# A nanobody against a WYL domain-containing protein

The starting design is a nanobody that rests all three of its CDR loops, along with part of its framework, against a WYL domain-containing protein from an Acidobacteriota bacterium.

Target sequence: MVDAMELQSACDASLRFAIENKRLVCFLYNSKWRVAEPHDYGVKHGASRLLVYQVRGESSGIVRGWKLLDTAKIDQLAVLEATFRGTRGRPDQHHIHWDELFARVR

Starting design: QVQLQESGGGLVEAGGSLRLSCLGSGLTLGKRVAGWFRQAPGKEREFVASIFGLDGRTNYADSVKGRFTISRDNAKNTVYLQMSSLKPEDTAVYYCAGLEDGLNFVWGQGTQVTVSS

Folding the sequences together gives this model.
């Protein structure tokens, strides 16, 4: 059994770094490899979650688009050298309420 | 043209071993996230193992931990899956996948592994 603190710690630092540096991330989620832009990372309804815009990879539905992920289910996270432009809307269009926001892309 | 080609599948008795190979053409597997997936008849494709190109960090599905080892040989641009203590439940088509420069996943054609009891 993987130590929950070690997994959360590794994911936390990498997610903050990727968001702060506008880096794409690659990861497994529900056994599907995905490439996405990490936008918001924080706590929502008592769980650590990540808002991404998926740009490549697999999905059970539409590949490109917004996904709200449970960070506990993110596996094999890799921060890519490729970057993205940043937020996909105006700052006043933040439509997800967070109980606590750890990082948000500009 | 970017391609991945698997080899090394076949019929093996339970408890046996096989080594799968994934040869890259048009992409450098040593710099990429690469991995193995498998699909049994009537089931969804599932993750087996991955190797992260820069650090060489490896990860495994719980069902294969301790029995399978992913590795690579950068000089041959090849990723391997060493399978041991094989079980009938490991019977599947095994696919290699990797991330190419355009951020698309490239998939091989697959190699059949059949484990008999």
């Amino acid at each position: 059994m993987v130590d929950a603190m070690e997994l959360q710690s590794a994911c936390d630092a990498s997610l903050r770094f990727a968001i702060e540096n506008k880096r794409l991330v690659c990861f497994l989620y529900n056994s599907k490899w995905r490439v996405a832009e990490p936008h918001d990372y924080g706590v929502k309804h008592g769980a650590s979650r990540l808002l991404v815009y998926q740009v490549r990879g697999e999905s059970s539905g539409i590949v490109r688009g917004w996904k709200l992920l449970d960070t506990a289910k993110i596996d094999q996270l890799a921060v890519l050298e490729a970057t993205f432009r940043g937020t996909r809307g105006r700052p006043d269009q933040h439509h997800i309420h967070w109980d606590e926001l750890f990082a948000r892309v500009r | 043209q970017v391609q991945l080609q698997e080899s090394g599948g076949g019929l093996v008795e339970a408890g046996g071993s096989l080594r799968l190979s994934c040869l890259g053409s048009g992409l450098t597997l040593g710099k990429r996230v690469a991995g193995w997936f498998r699909q049994a008849p009537g089931k969804e494709r599932e993750f087996v193992a991955s190797i992260f190109g820069l650090d060489g960090r490896t990860n495994y599905a719980d069902s294969v931990k301790g029995r399978f080892t992913i590795s690579r040989d950068n000089a041959k641009n090849t990723v391997y899956l060493q399978m041991s203590s094989l079980k009938p439940e490991d019977t599947a088509v095994y696919y290699c996948a990797g991330l190419e420069d355009g951020l698309n996943f490239v998939w091989g054609q697959g190699t059949q592994v059949t484990v008999s009891s």

Numbering is sequential along each chain rather than by an antibody scheme. All structures and binding outcomes here are computed, and none has been tested by experiment.

The binder's Val33, Phe37, Ser50 and Phe105 gather around the target's Trp33, a strand residue. CDR2 lies along the target's loop from Gln76 to Ala78, while CDR3 reaches its Arg56, Leu80 and Ala82. In the framework, Arg45 forms a salt bridge with the target's Glu58.

Each trial makes substitutions in the parent sequence, the best binder so far, and is compared with it.

## CDR2 and the bases of CDR1 and CDR3

Trial 1. What happens with F52L in CDR2 and G98S and L99F in CDR3?

Result: Predicted affinity decreases. In the parent, Phe52 touches the target's Ala78 and Leu99 its Leu80, while Gly98 has no steady partner. Both hydrophobic contacts change shape at once, and the variant cannot be placed reliably, so its contacts are unknown.

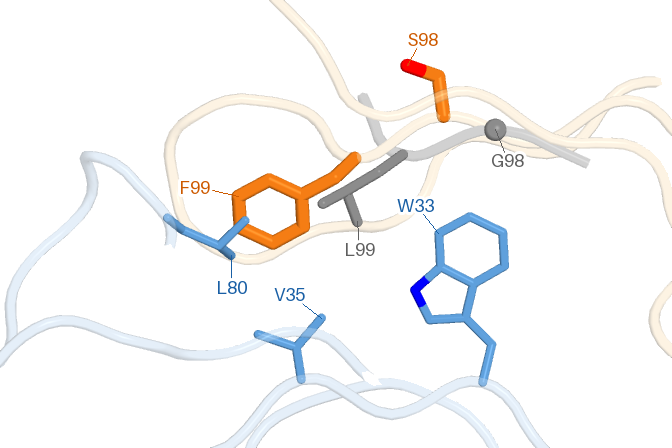
L99F and G98S beside the target's Trp33, Val35 and Leu80, with old side chains gray, new ones orange and target residues blue. These views use one predicted model apiece and draw its polar contacts as dashes; some don't hold up in repeat predictions, and the text doesn't count them.

Trial 2. How does the binder respond to V33S in CDR1 and N59L in CDR2?

Result: Predicted affinity decreases, and no dependable binding mode emerges. Serine offers less hydrophobic surface than Val33 does to the target's Trp33. Leucine replaces the polar Asn59 beside the target's Gln76. Either could be responsible.

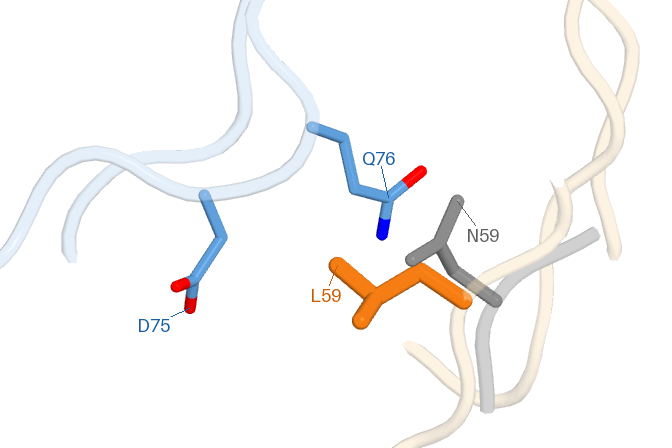
N59L near the target's Asp75 and Gln76.

Trial 3. What about G35S in CDR1, with G98F and L99S?

Result: Again predicted affinity decreases, leaving the placement uncertain. Neither glycine holds the target steadily, but side chains there may crowd their neighbours. Ser99 also gives up the leucine that meets the target's Leu80.

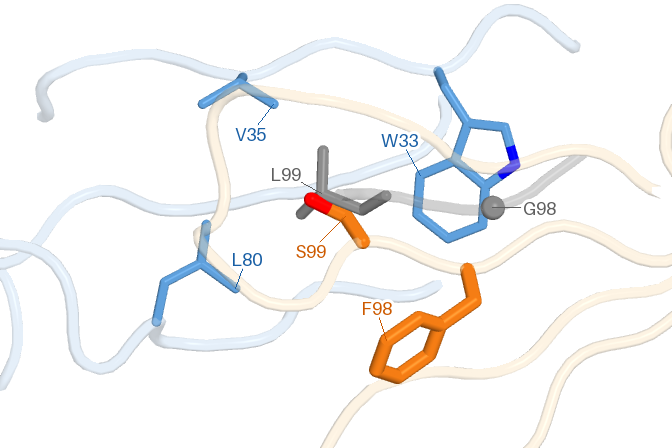
L99S and G98F with the target's Trp33, Val35 and Leu80.

Trial 4. How do S50H and N59L fare together in CDR2?

Result: The pair decreases predicted affinity. The parent's Ser50 fits against the target's Trp33 and hydrogen-bonds to its Gln76, which Asn59 also touches. A histidine ring may be too large here, though N59L clouds that inference and the model settles on no clear arrangement.

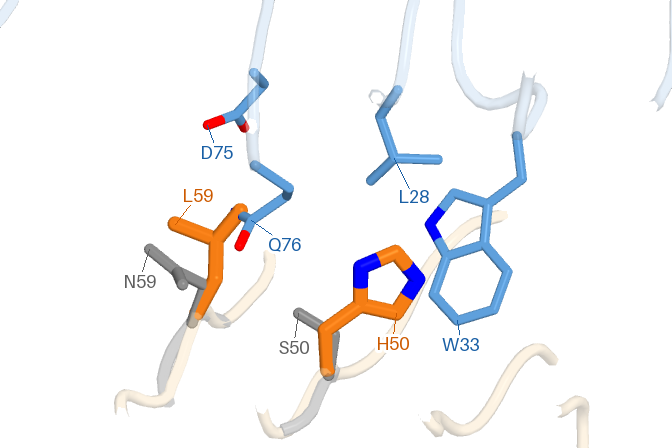
S50H and N59L laid onto the earlier design's pose, near the target's Leu28, Trp33, Asp75 and Gln76.

Trial 5. What follows from G35Y, F52Y and G98I?

Result: Predicted affinity decreases, with no trustworthy complex. Tyr52 only adds a hydroxyl to the ring beside the target's Ala78. Replacing both glycines with bulky residues is a greater change and plausibly the more disruptive one.

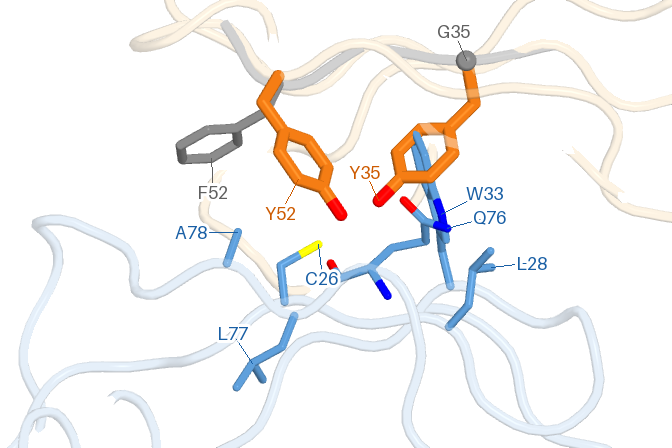
F52Y and G35Y laid onto the earlier design's pose, near the target's Trp33, Gln76 and Ala78.

## Along the CDR loops

Trial 6. What do R57W in CDR2 and F105I in CDR3 do?

Result: They decrease predicted affinity. The binder's Arg57 hydrogen-bonds to the backbone of the target's Leu77, and Phe105 covers the target's Cys26, Trp33, Val35 and Gly57. Tryptophan lacks arginine's flexible reach and isoleucine branches close to the backbone, but the variant's position is too uncertain to tell which matters.

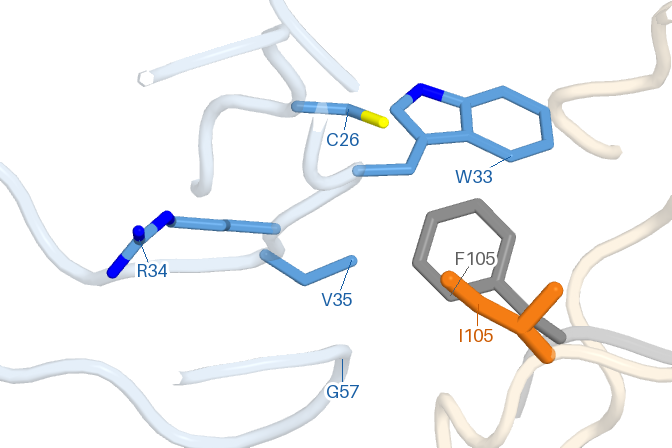
F105I facing the target's Cys26, Trp33, Val35 and Gly57.

Trial 7. And A34S in CDR1 with E100D in CDR3?

Result: Predicted affinity increases, and both substitutions enter the parent sequence. Neither position touches the target steadily before or after, so contacts do not explain the gain. An added hydroxyl or a shorter acid might subtly reshape the loops.

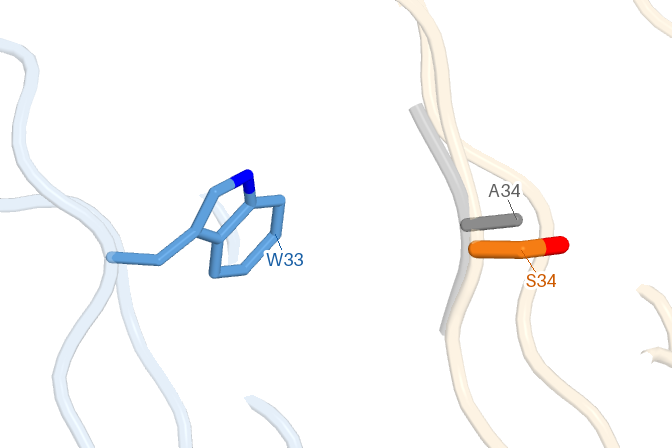
A34S near the target's Trp33.

Trial 8. What comes of L54S and R57L in CDR2, plus N104E in CDR3?

Result: Predicted affinity decreases sharply, and the fit is unresolved. Leu54 has no steady partner, but Leu57 cannot offer arginine's hydrogen bond to the target's Leu77. Glu104 replaces the asparagine bonded to the target's Arg56. Opposite charges look attractive, yet that pairing is not enough in this combination.

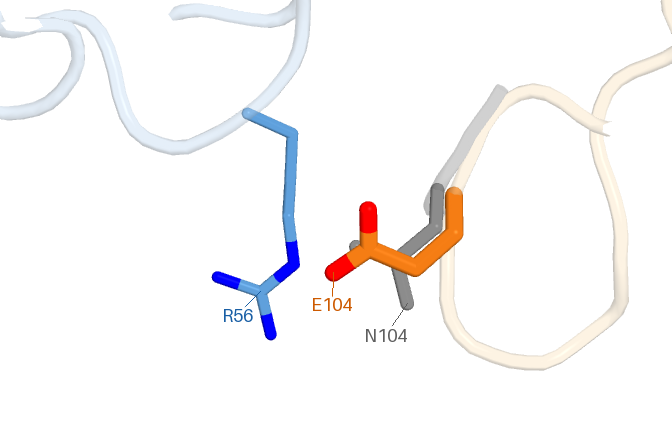
N104E beside the target's Arg56.

Trial 9. How does CDR3 respond to G102P and F105L?

Result: There is a large decrease in predicted affinity, without a reliable placement. Gly102 grazes the target's Arg56, and proline could deny the loop a backbone shape it needs. Leu105 puts a smaller hydrophobic group by the target's Trp33, but its effect cannot be separated out.

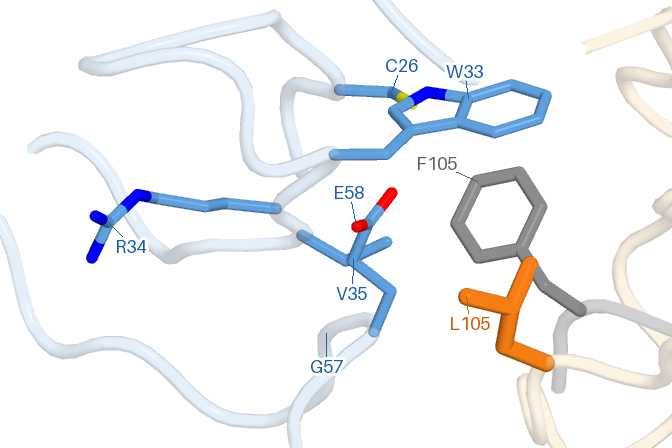
F105L with the target's Cys26, Trp33, Val35, Gly57 and Glu58.

## The CDR2 face and its CDR3 neighbours

Trial 10. What changes with F52I and N59T?

Result: Predicted affinity is about the same, and the parent stays. Ile52 keeps phenylalanine's contacts with the target's Gln76 and Ala78, and Thr59 adds a hydrogen bond to Gln76. The binder's Val33 and Leu99 also reach the target's Cys26 and Val35, respectively. Extra contacts need not improve a prediction.

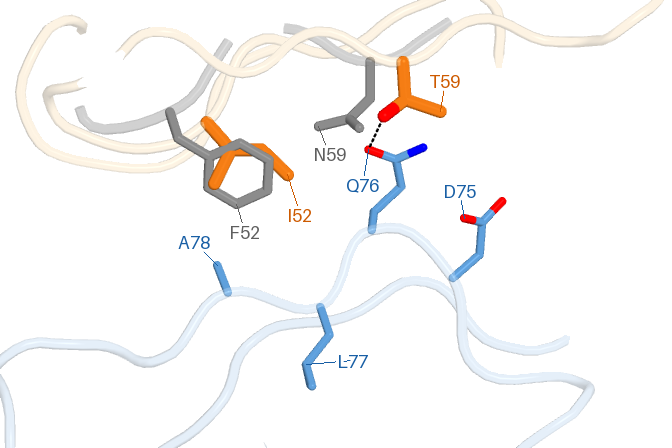
F52I and N59T along the target's Asp75, Gln76, Leu77 and Ala78.

Trial 11. What if the same positions take F52M and N59F?

Result: Predicted affinity increases greatly, and both are carried forward. Met52 only brushes the target's Gln76 and Ala78, while Phe59 lies against Gln76, whose flat amide can suit an aromatic ring.

Elsewhere, the binder's Phe47 gains a backbone hydrogen bond to the target's Ser31. Ala97 meets the target's Trp33 as Ser50 leaves it, and Leu99 reaches the target's Val35. The pair seems to reseat the binder.

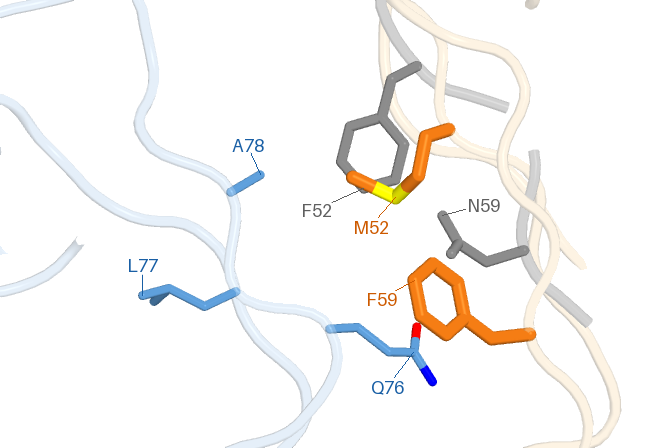
F52M and N59F beside the target's Gln76, Leu77 and Ala78.

Trial 12. Where do S34D, F59L and F105W lead?

Result: Predicted affinity decreases steeply, and no convincing complex forms in the model. Asp34 brings a charge where serine skims the target's Trp33, and Leu59 removes the ring from the target's Gln76. Trp105 may overfill the space by the target's Cys26, Trp33 and Val35.

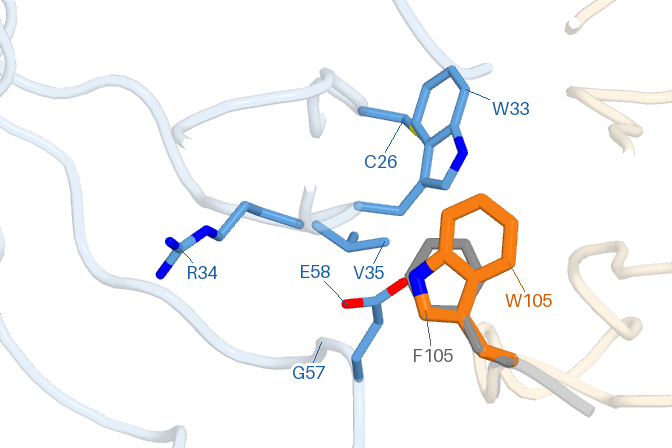
F105W facing the target's Cys26, Trp33, Val35 and Gly57.

Trial 13. What is the effect of F59W and L99I?

Result: A large decrease in predicted affinity follows. Trp59 still meets the target's Gln76, but Ile99 only grazes its Cys26, whereas leucine nestles against Cys26, Val35 and Leu80. The backbone bond to the target's Ser31 also disappears. The binder's Ser50, Met52 and Phe105 gain contacts, apparently without compensating. Side-chain shape seems to matter even between similar residues.

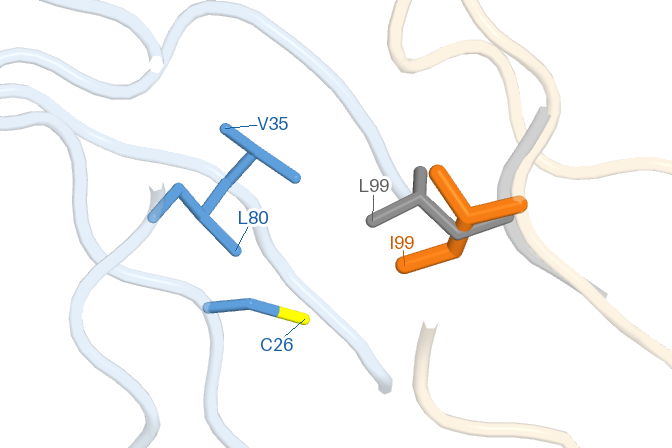
L99I near the target's Cys26, Val35 and Leu80.

## CDR3 and the surrounding loops

Trial 14. What happens when T28D and R32Y in CDR1 accompany F105L?

Result: Predicted affinity increases, and all three join the parent sequence. The binder's position 28 stays clear of the target. Tyr32 rests on the target's Leu80, a natural partner for its ring, where arginine had no steady contact. Leu105 keeps the target's Trp33 and Gly57, trading Cys26, Arg34 and Val35 for Glu58.

No single substitution can take the credit. Still, F105L is tolerated here, which casts suspicion on the proline of trial 9, although the parent differs.

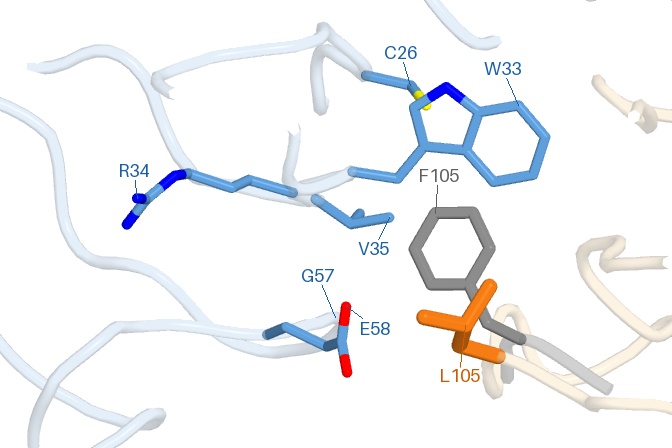
F105L among the target's Cys26, Trp33, Val35, Gly57 and Glu58.

Trial 15. How do L103W and L105R fare in CDR3?

Result: They decrease predicted affinity greatly, leaving the binding mode undefined. Tryptophan may crowd the spot where Leu103 meets the target's Leu80. Arg105 might pair with the target's Glu58, but it also brings positive charge close to the target's Arg56.

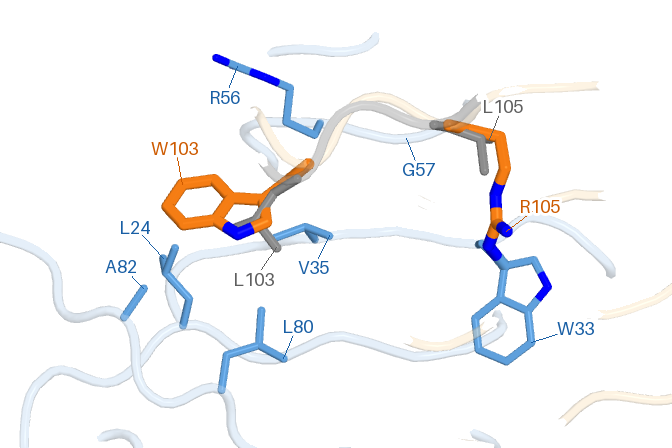
L103W and L105R near the target's Trp33, Arg56, Leu80 and Ala82.

Trial 16. What about L54S, with F59N and L105F restoring two starting residues?

Result: Predicted affinity decreases markedly. Position 54 remains out of contact, Asn59 still touches the target's Gln76, and Phe105 regains the target's Cys26 and Val35 while leaving Glu58. The backbone bond to the target's Ser31 is lost, suggesting that the binder's seating matters more than the spread of one side chain.

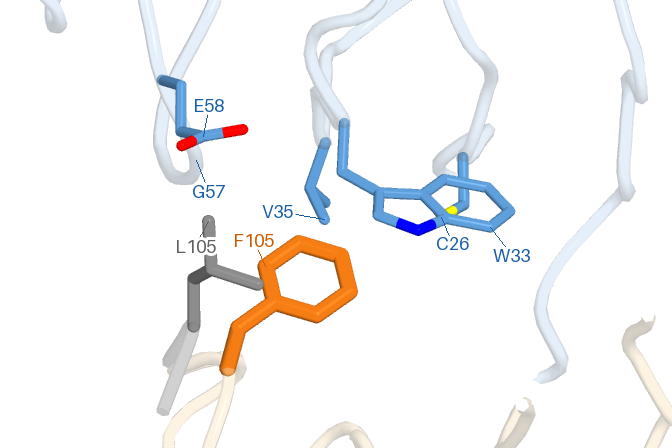
L105F with the target's Cys26, Trp33, Val35, Gly57 and Glu58.

Trial 17. What do A97V, G98E and L99N do to the base of CDR3?

Result: Predicted affinity decreases sharply, and the variant has no credible placement. Ala97 touches the target's Trp33, Gly98 skims it, and Leu99 meets the target's Val35. Extra bulk, a charge and a polar amide probably sit poorly on this hydrophobic surface.

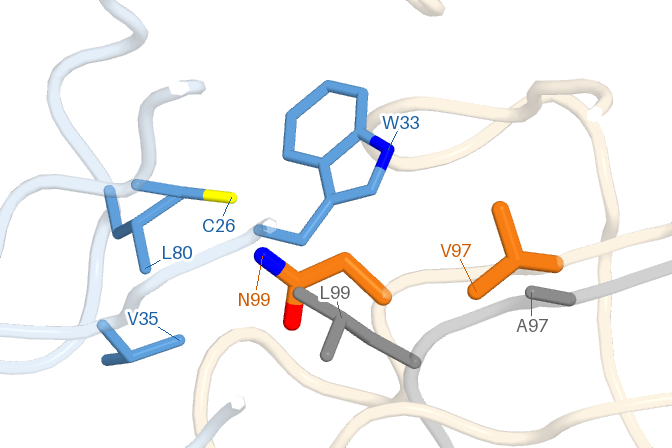
L99N and A97V near the target's Cys26, Trp33, Val35 and Leu80.

Trial 18. How does the binder take S50I and L99F?

Result: The decrease in predicted affinity is large, and the new contacts cannot be established. Isoleucine lacks the hydroxyl that links Ser50 to the target's Gln76, and phenylalanine may be too broad for leucine's place against the target's Val35.

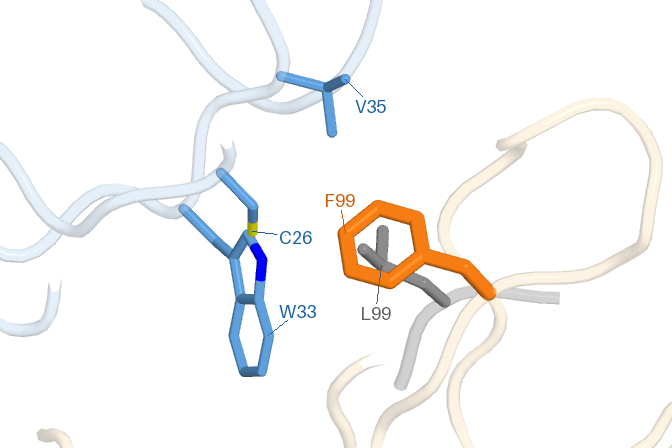
L99F beside the target's Cys26, Trp33 and Val35.

Trial 19. What if G102D accompanies F59N and L105F?

Result: Predicted affinity decreases substantially. Asp102 makes a backbone hydrogen bond with the target's Arg56, which glycine only grazes, and Asn59 and Phe105 sit as in trial 16. However, the bond to the target's Ser31 goes again, Ala97 leaves the target's Trp33, and Leu103 leaves its Leu80. The shared decrease points to the two reversions without separating them.

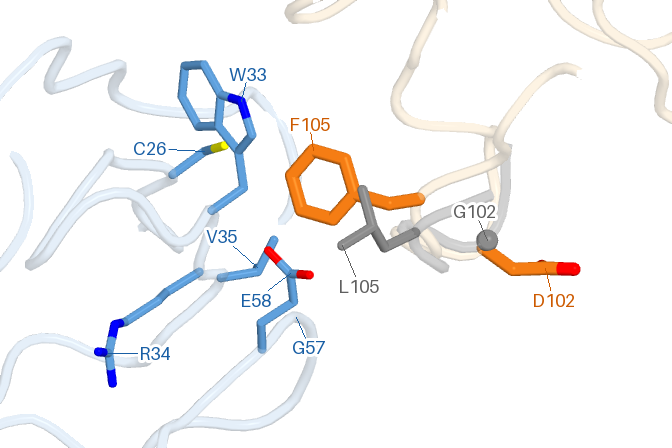
L105F and G102D near the target's Cys26, Trp33, Val35 and Gly57.

## The whole interface

The best design comes from trial 14 and carries T28D, R32Y, A34S, F52M, N59F, E100D and F105L. Its interface is modelled with confidence, and its predicted affinity is far above that of the start.

Final design: QVQLQESGGGLVEAGGSLRLSCLGSGLDLGKYVSGWFRQAPGKEREFVASIMGLDGRTFYADSVKGRFTISRDNAKNTVYLQMSSLKPEDTAVYYCAGLDDGLNLVWGQGTQVTVSS

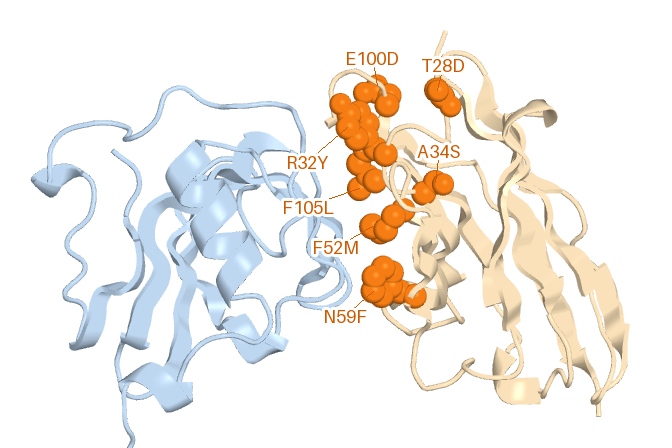
The final complex, with the target pale blue, the binder pale orange and side chains that differ from the start as orange spheres.

The predictions favor a close hydrophobic fit around the target's Trp33, supplied by the binder's Val33, Phe37, Ala97 and Leu105. Leu99 covers the target's Val35, Tyr32 and Leu103 its Leu80, and Phe37 and Phe47 its Leu28.

At the target's Gln76, they favor a small hydrogen-bonding residue at binder position 50 and phenylalanine at 59, with methionine at 52 nearby. That arrangement comes with the backbone bond from Phe47 to the target's Ser31. Asn104 and Arg45 provide polar partners for the target's Arg56 and Glu58, and framework Trp107 also rests on Glu58.

The predictions disfavor variants that replace the binder's glycines at 35, 98 or 102, its Ser50, Arg57 or Leu99, or that put leucine at 59 or tryptophan or arginine at 105. Because these substitutions always come in groups, each warning is provisional. The computed preference is for side chains that fit snugly and preserve the binder's seating, rather than for added bulk or charge.